Designing a minibinder against a mandelate racemase family protein

The target is a mandelate racemase/muconate lactonizing enzyme N-terminal domain-containing protein from Chloroflexota.

Target sequence: MKITDIRLRQLTGTMEVDGTFMEERLVMPLDVYEEFRVQGPPAHGNQIDDNHYQLNQVFVQIDTDEGVSGISGPTMPGGTAFHVWEMRNFLIGRDPLATEFLWDIMHRKSVHGRQGEPMMAISLIDNALWDLKGKWF

Starting binder: HRRMRVIVVLRREPDMSEETAMEQARLFVRRLARAILRLRRRRRRGRDEAVVIRLYIDDDGNVIGTLRFD

Predicted complex (target, then binder):
């Protein structure tokens, strides 16, 4: 089994929030996701109106020559997704079931301190490999 | 009553199977539900709270997710 592609799949759409969640207004409850960050007036980039939001998420898909694929995410468009894309050519043609080996070589290829977006990208790829392995066995 | 409803409408990519679209939607709404539950538990001082999640594909091929919080 060989990795034939690593794809960045886009998930777009809208979200409507209806209810008492916003009554307290003291804390940004969904600041883990940019599209859920509601702060004061509706001037946020992904907010359409008081209770509607634009969604833009990215998923990692790892394809194989055996017709099985692994998926991970969601993640935001931007730096993490870019680091996944940089890893693509390094991983194509490799055995996706060798998850311990692939984890090690991804870490070694990223020569900097393992913090922030590069580490998130390695984790996304690893999660997709484990999803693929679970589907395969 | 602190009822809350979230409705997501997720566009399916043209070359994406319904199975893949549902898998992506499931990953997204599970993460969203966990984030909301964490914030509501802090405000509700550890009260038990449930979420009811429905996912389906509409006639236009979009994935519809409904999350209801008590």
């Amino acid at each position: 089994m060989k990795i034939t592609d690593i794809r960045l799949r886009q998930l777009t759409g809208t979200m409507e929030v209806d209810g008492t969640f916003m009554e307290e207004r003291l804390v940004m409850p969904l600041d883990v996701y940019e599209e859920f960050r509601v702060q004061g007036p509706p001037a946020h980039g992904n907010q359409i109106d008081d209770n509607h939001y634009q969604l833009n998420q990215v998923f990692v898909q790892i394809d194989t020559d055996e017709g099985v694929s692994g998926i991970s995410g969601p993640t935001m468009p931007g730096g993490t997704a870019f680091h996944v894309w940089e890893m693509r050519n390094f991983l194509i043609g490799r055995d996706p079931l060798a998850t311990e080996f692939l984890w090690d070589i991804m870490h070694r290829k990223s020569v900097h301190g393992r913090q922030g977006e590069p580490m998130m990208a390695i984790s996304l790829i690893d999660n997709a490999l484990w999803d693929l392995k679970g589907k395969w066995f | 009553h602190r009822r809350m409803r979230v409705i997501v409408v997720l566009r399916r990519e043209p070359d994406m199977s319904e199975e893949t679209a549902m898998e992506q939607a499931r990953l997204f709404v599970r993460r969203l539900a966990r984030a909301i539950l964490r914030l509501r538990r802090r405000r509700r001082r550890g009260r038990d709270e449930a979420v009811v999640i429905r996912l389906y594909i509409d006639d236009d091929g979009n994935v519809i997710g409904t999350l209801r919080f008590d």

All structures and binding effects here are model predictions, not experimental findings.

The first candidate changes the binder's first strand: I to T at position 7, V to L at 8 and R to K at 11. The predicted effect on binding is strongly negative. T7 and K11 keep their backbone hydrogen bonds to target E16 and T12, while L8 holds target M15 but loses L55. That seems too little to explain the drop.

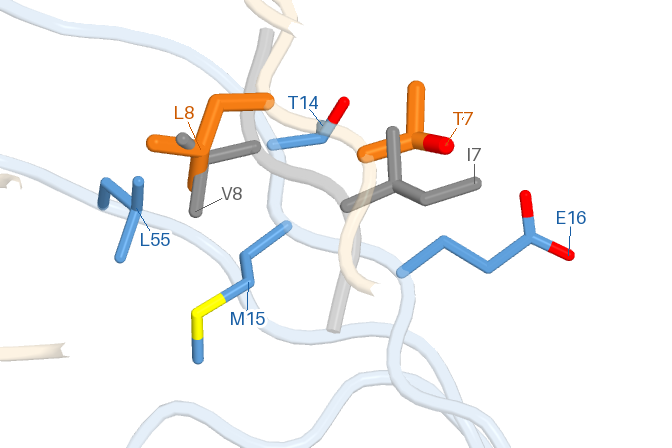
Binder mutations V to L at 8 and I to T at 7, with old side chains gray, new ones orange, and target T14, M15, E16 and L55 blue. These views use one predicted model apiece and draw its polar contacts as dashes; the text counts only contacts that most of the models share.

Next come L to F at position 27 and R to I at 31, in the binder's first helix. Predicted affinity turns out far lower. L27 had rested against target F59 and I71, and R31 had hydrogen-bonded to the backbone of target P74, which an isoleucine side chain cannot do. The model cannot place this candidate reliably, so its contacts are unknown.

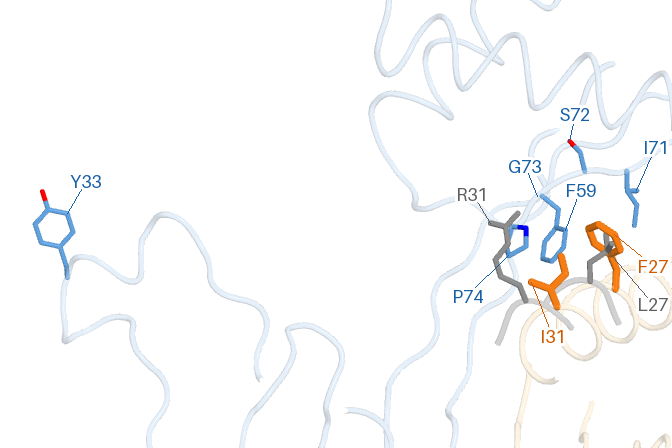
L to F at 27 and R to I at 31, with target F59, I71 and P74.

Per the model, H to Q at position 1 with R to K at 11 probably impairs recognition of the target. Neither residue at position 1 makes a lasting contact, and K11 keeps the backbone bond to target T12. The contacts offer no explanation.

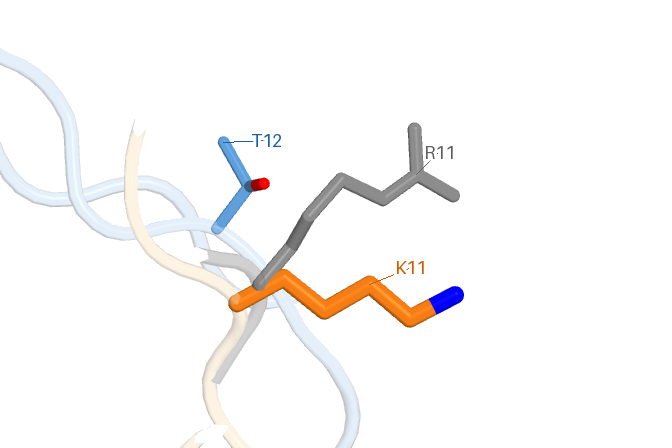
R to K at 11, with target T12.

With V to L at position 6 and Q to L at 24, modelled binding moves upward. On the strand, L6 meets target M15 and V17 just as valine did. On the helix, Q24 packed only against target F59, whereas L24 also reaches R9, L11 and I71. A nonpolar side chain plausibly suits this greasy patch better than an amide, though neither mutation is tested alone. This candidate becomes the incumbent.

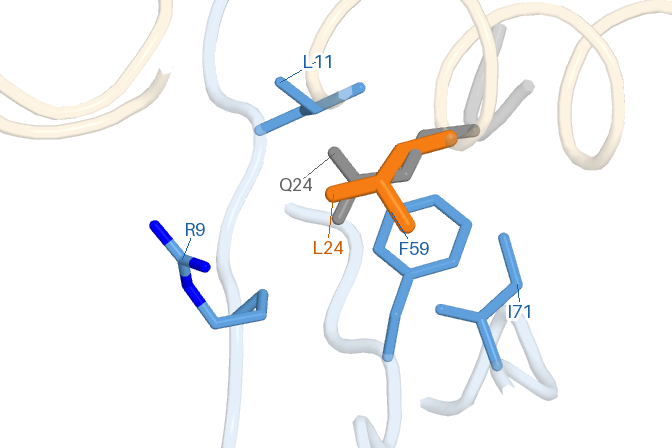
Q to L at 24, with target R9, L11, F59 and I71.

Honestly, the mutant with I to T at position 7 and R to K at 11 looks like a step backward in the prediction. Both backbone bonds survive, but binder L10 slips off target L55 and binder L27 off I71. Every candidate with K11 has fallen behind, which casts suspicion on the lysine without isolating it.

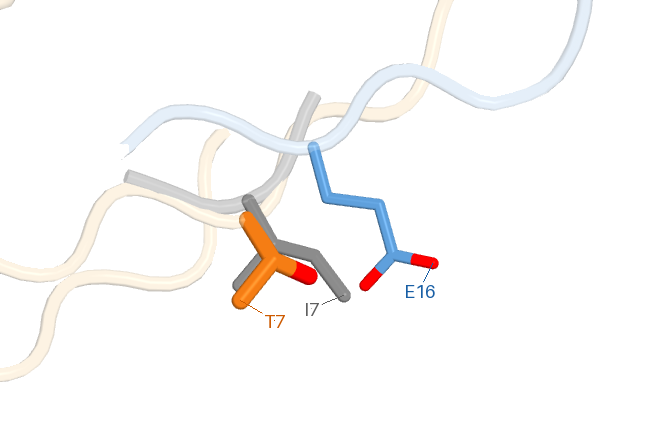
I to T at 7, with target E16.

The computed effect of L to F at position 24 with L to Q at 39 is negative. F24 covers the same target residues as leucine, while Q39 only grazes target F21 and M22, where L39 had packed against M22. Losing that hydrophobic contact may be the cost, despite a new salt bridge from binder R40 to target E23.

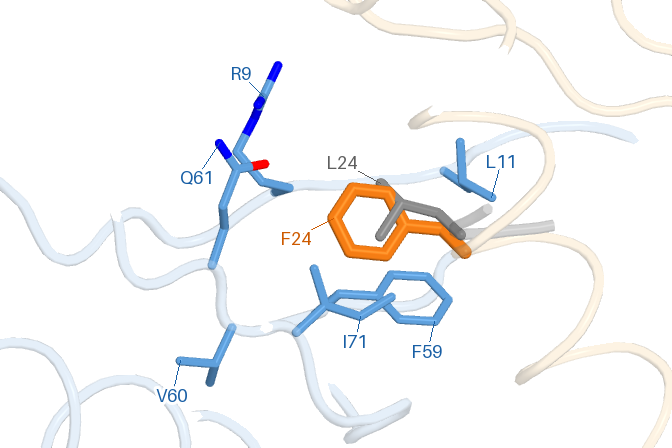
L to F at 24, with target R9, L11, F59 and I71.

After L to Q at position 39 and R to A at 43, predicted affinity turns out lower. This time Q39 does pack against target M22, so losing that contact cannot be a general explanation for glutamine here. Alanine gives up the salt bridge from R43 to target E23, a plausible cost.

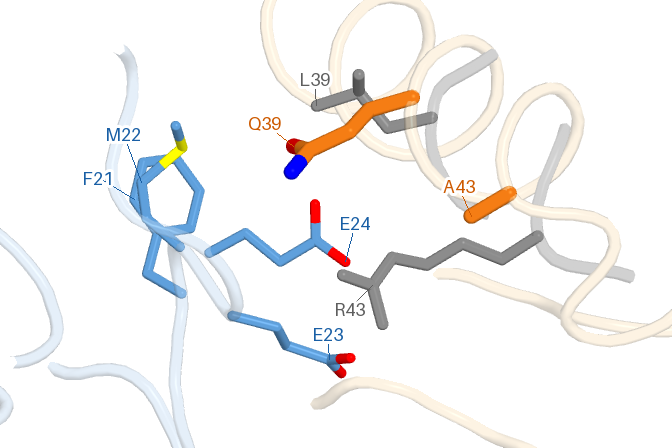
L to Q at 39 and R to A at 43, with target M22 and E23.

Per the model, E to T at position 13 with R to H at 43 probably impairs recognition severely. E13, in a binder loop, had a salt bridge to target R9 and a hydrogen bond to the Q10 backbone; the shorter, neutral threonine merely brushes Q10. H43 lets go of target E23. Losing charge pairs at both sites may explain the size of the fall.

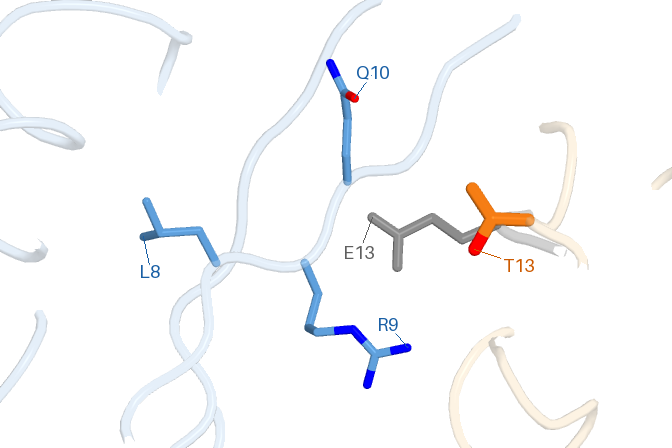
E to T at 13, with target R9 and Q10.

Following R to L at position 12, L to W at 32 and L to N at 39, modelled binding moves sharply downward. R12 had little contact, but L32 and L39 lay against target M15 and M22. Tryptophan may be too bulky and asparagine too polar, though with no trustworthy placement of the binder this is conjecture.

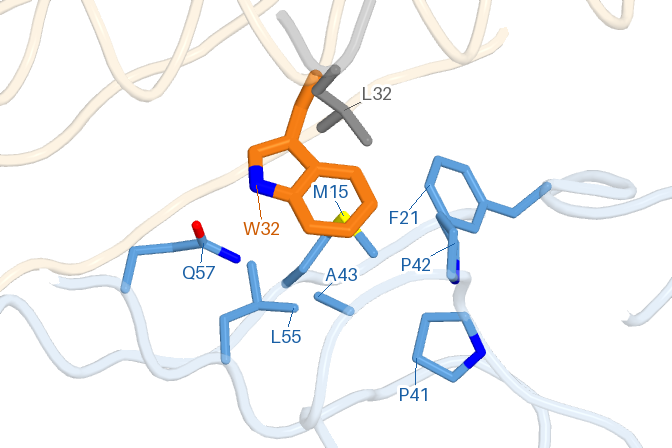
L to W at 32, with target M15, F21 and L55.

Honestly, the mutant with R to I at position 5 and A to N at 25 looks like a big step backward in the model. I5 keeps the backbone bond to target D18, and N25 skims target L11 as alanine did. The losses lie elsewhere: binder E13 and L24 stop packing against target R9, and binder L27 leaves I71. Why is unclear.

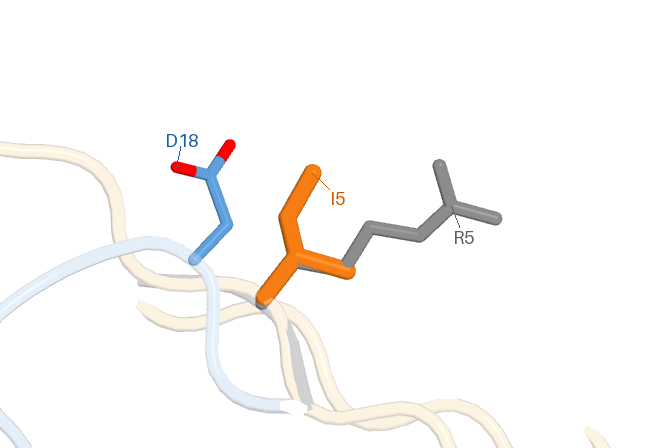
R to I at 5, with target D18.

The predicted effect of I to V at position 7, L to W at 24 and L to M at 27 is strongly negative. All three keep their target partners, and M27 adds G73. However, binder L10 leaves target L55, and binder E13 stops packing against R9 and Q10. Perhaps the reshaped helix face unsettles the neighbouring strand and loop.

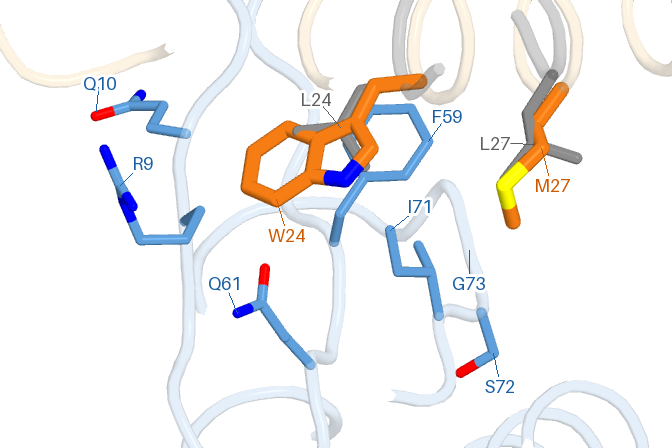
L to W at 24 and L to M at 27, with target R9, F59, I71 and G73.

With M to L at position 4, I to T at 7 and V to L at 8, predicted affinity turns out higher. L4 trades target V17 for G19 and F21, T7 keeps the backbone bond to E16, and L8 reaches L55 as well as M15. Better hydrophobic packing along the strand is a reasonable reading. T7 and L8 also appeared in the first candidate, alongside K11 and without that L55 contact, so their value seems to depend on context. This is the new incumbent.

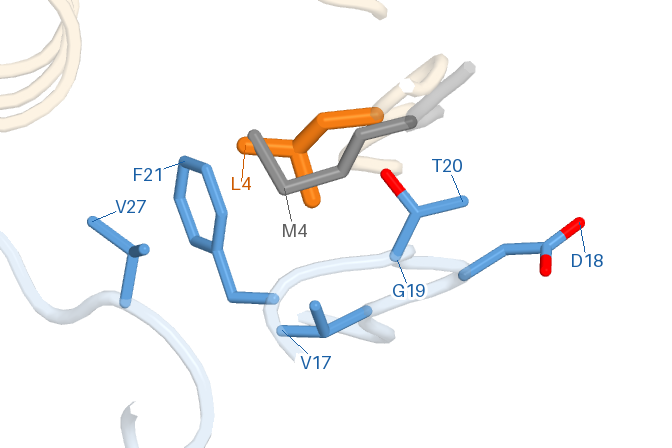
M to L at 4, with target V17, G19 and F21.

Per the model, R to G at position 3, L to M at 24 and F to Y at 28 together probably leave recognition intact. Position 3 is peripheral either way, and M24 covers leucine's patch. Y28 keeps target L55 and Q57 while exchanging F59 for P74. These conservative helix changes appear tolerated, but the incumbent stays.

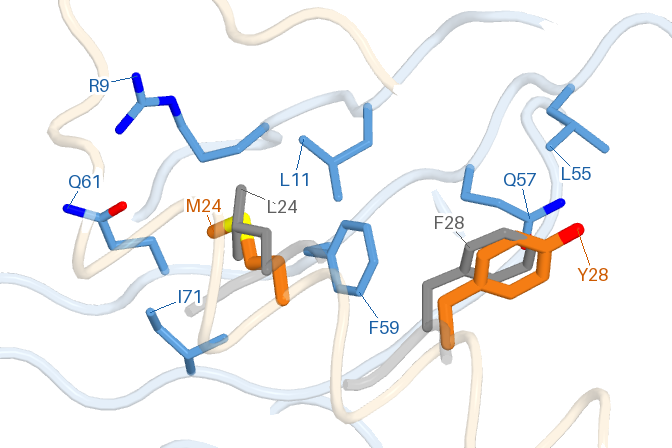
L to M at 24 and F to Y at 28, with target L11, L55, Q57 and F59.

After L to F at position 24, A to I at 25 and I to V at 36, modelled binding moves neither up nor down. F24 again matches leucine's contacts, while I25 and V36 only brush the target. Since phenylalanine is tolerated here, its earlier setback may owe more to the accompanying Q39. The incumbent is retained.

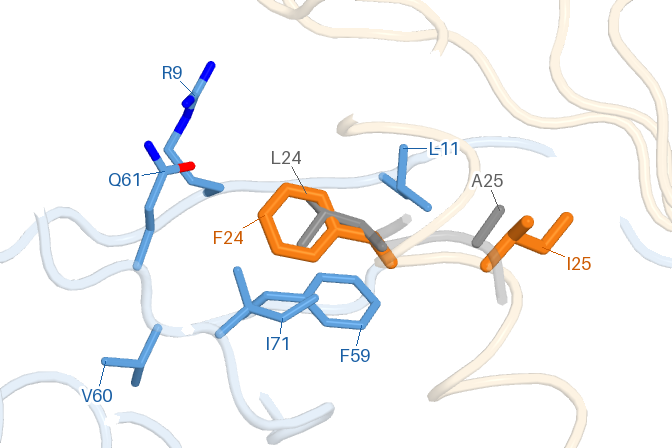
L to F at 24 and A to I at 25, with target R9, L11, F59 and I71.

Honestly, the mutant with R to V at position 3, E to M at 23 and L to W at 27 looks like a major step backward in the prediction. V3 remains peripheral. M23 escapes the like charge of target D131 but forfeits the salt bridge to K135. W27 reaches further, to target G73 and D131, while binder R31 shifts from P74 to G73. The extra reach apparently fails to offset these changes.

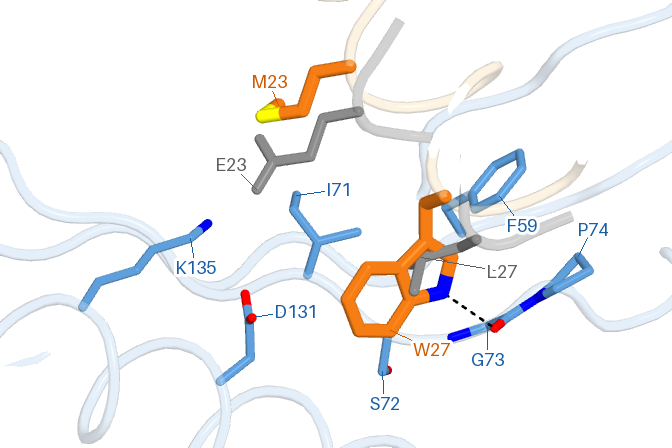
L to W at 27 and E to M at 23, with target I71, P74, D131 and K135.

The computed effect of L to W at position 6, E to Q at 23 and L to I at 27 is strongly negative. W6 picks up target F21 as binder L4 loses it. Neutral Q23 gives up the K135 salt bridge and most of its contact with target I71. I27, branched near its backbone, keeps F59 but loses I71 and S72. The helix probably sits less snugly.

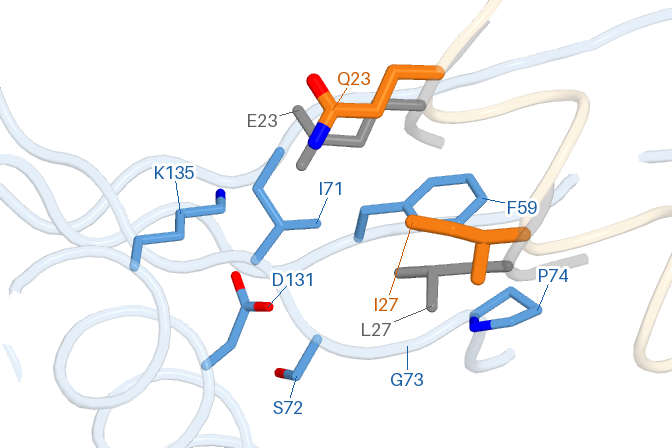
L to I at 27 and E to Q at 23, with target F59, I71, S72 and K135.

With R to N at position 5, L to Y at 24 and R to W at 31, predicted affinity turns out lower. N5 keeps the backbone bond to target D18. Y24 gains a hydrogen bond to target Q61 but leaves L11, and W31 packs against P74 without arginine's hydrogen bond. Binder E13 also loses its salt bridge to target R9, so the losses may outweigh the gain.

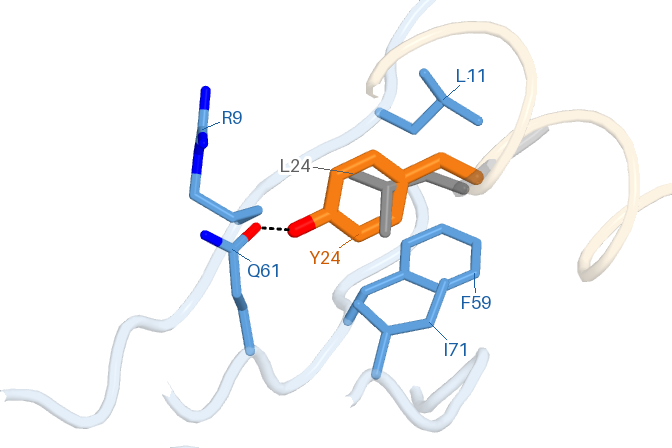
L to Y at 24, with target R9, L11, F59, Q61 and I71.

The best design overall carries leucine at positions 4, 6, 8 and 24 and threonine at 7. It is predicted to bind far better than the start, with a confidently modelled interface.

Final binder: HRRLRLTLVLRREPDMSEETAMELARLFVRRLARAILRLRRRRRRGRDEAVVIRLYIDDDGNVIGTLRFD

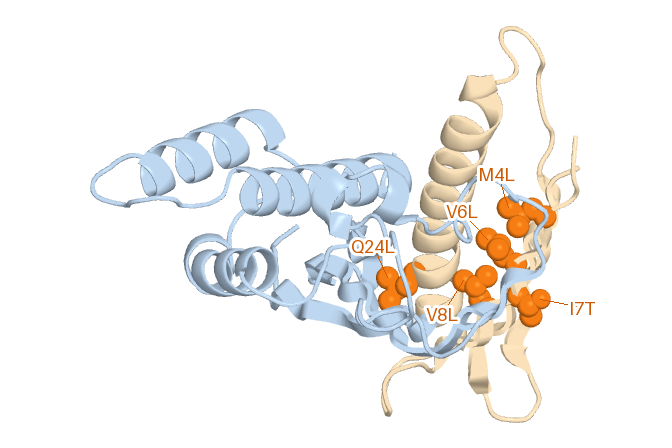
The final complex, with the target pale blue, the binder pale orange and side chains that differ from the start as orange spheres.

The predictions favor a binder strand that pairs through its backbone at positions 5, 7, 9 and 11 with target D18, E16, T14 and T12. Between these, leucines at 4, 6, 8 and 10 cover target F21, V17, M15 and L55. On the helix, position 24 suits a hydrophobic side chain against target L11, F59 and I71, with leucine favored and methionine or phenylalanine tolerated. Position 27 does best as leucine, and 28 accommodates phenylalanine or tyrosine against target L55 and Q57.

Around this core, the model favors keeping binder E13 for target R9, binder E23 for target K135, binder R31 for the target P74 backbone, and binder R43 for target E23. It disfavors candidates that remove those charges, replace L27 or R5, put lysine at 11 or a polar residue at 39, or bring tryptophan into the interface. Because every mutation came with others, these preferences describe combinations more securely than single positions.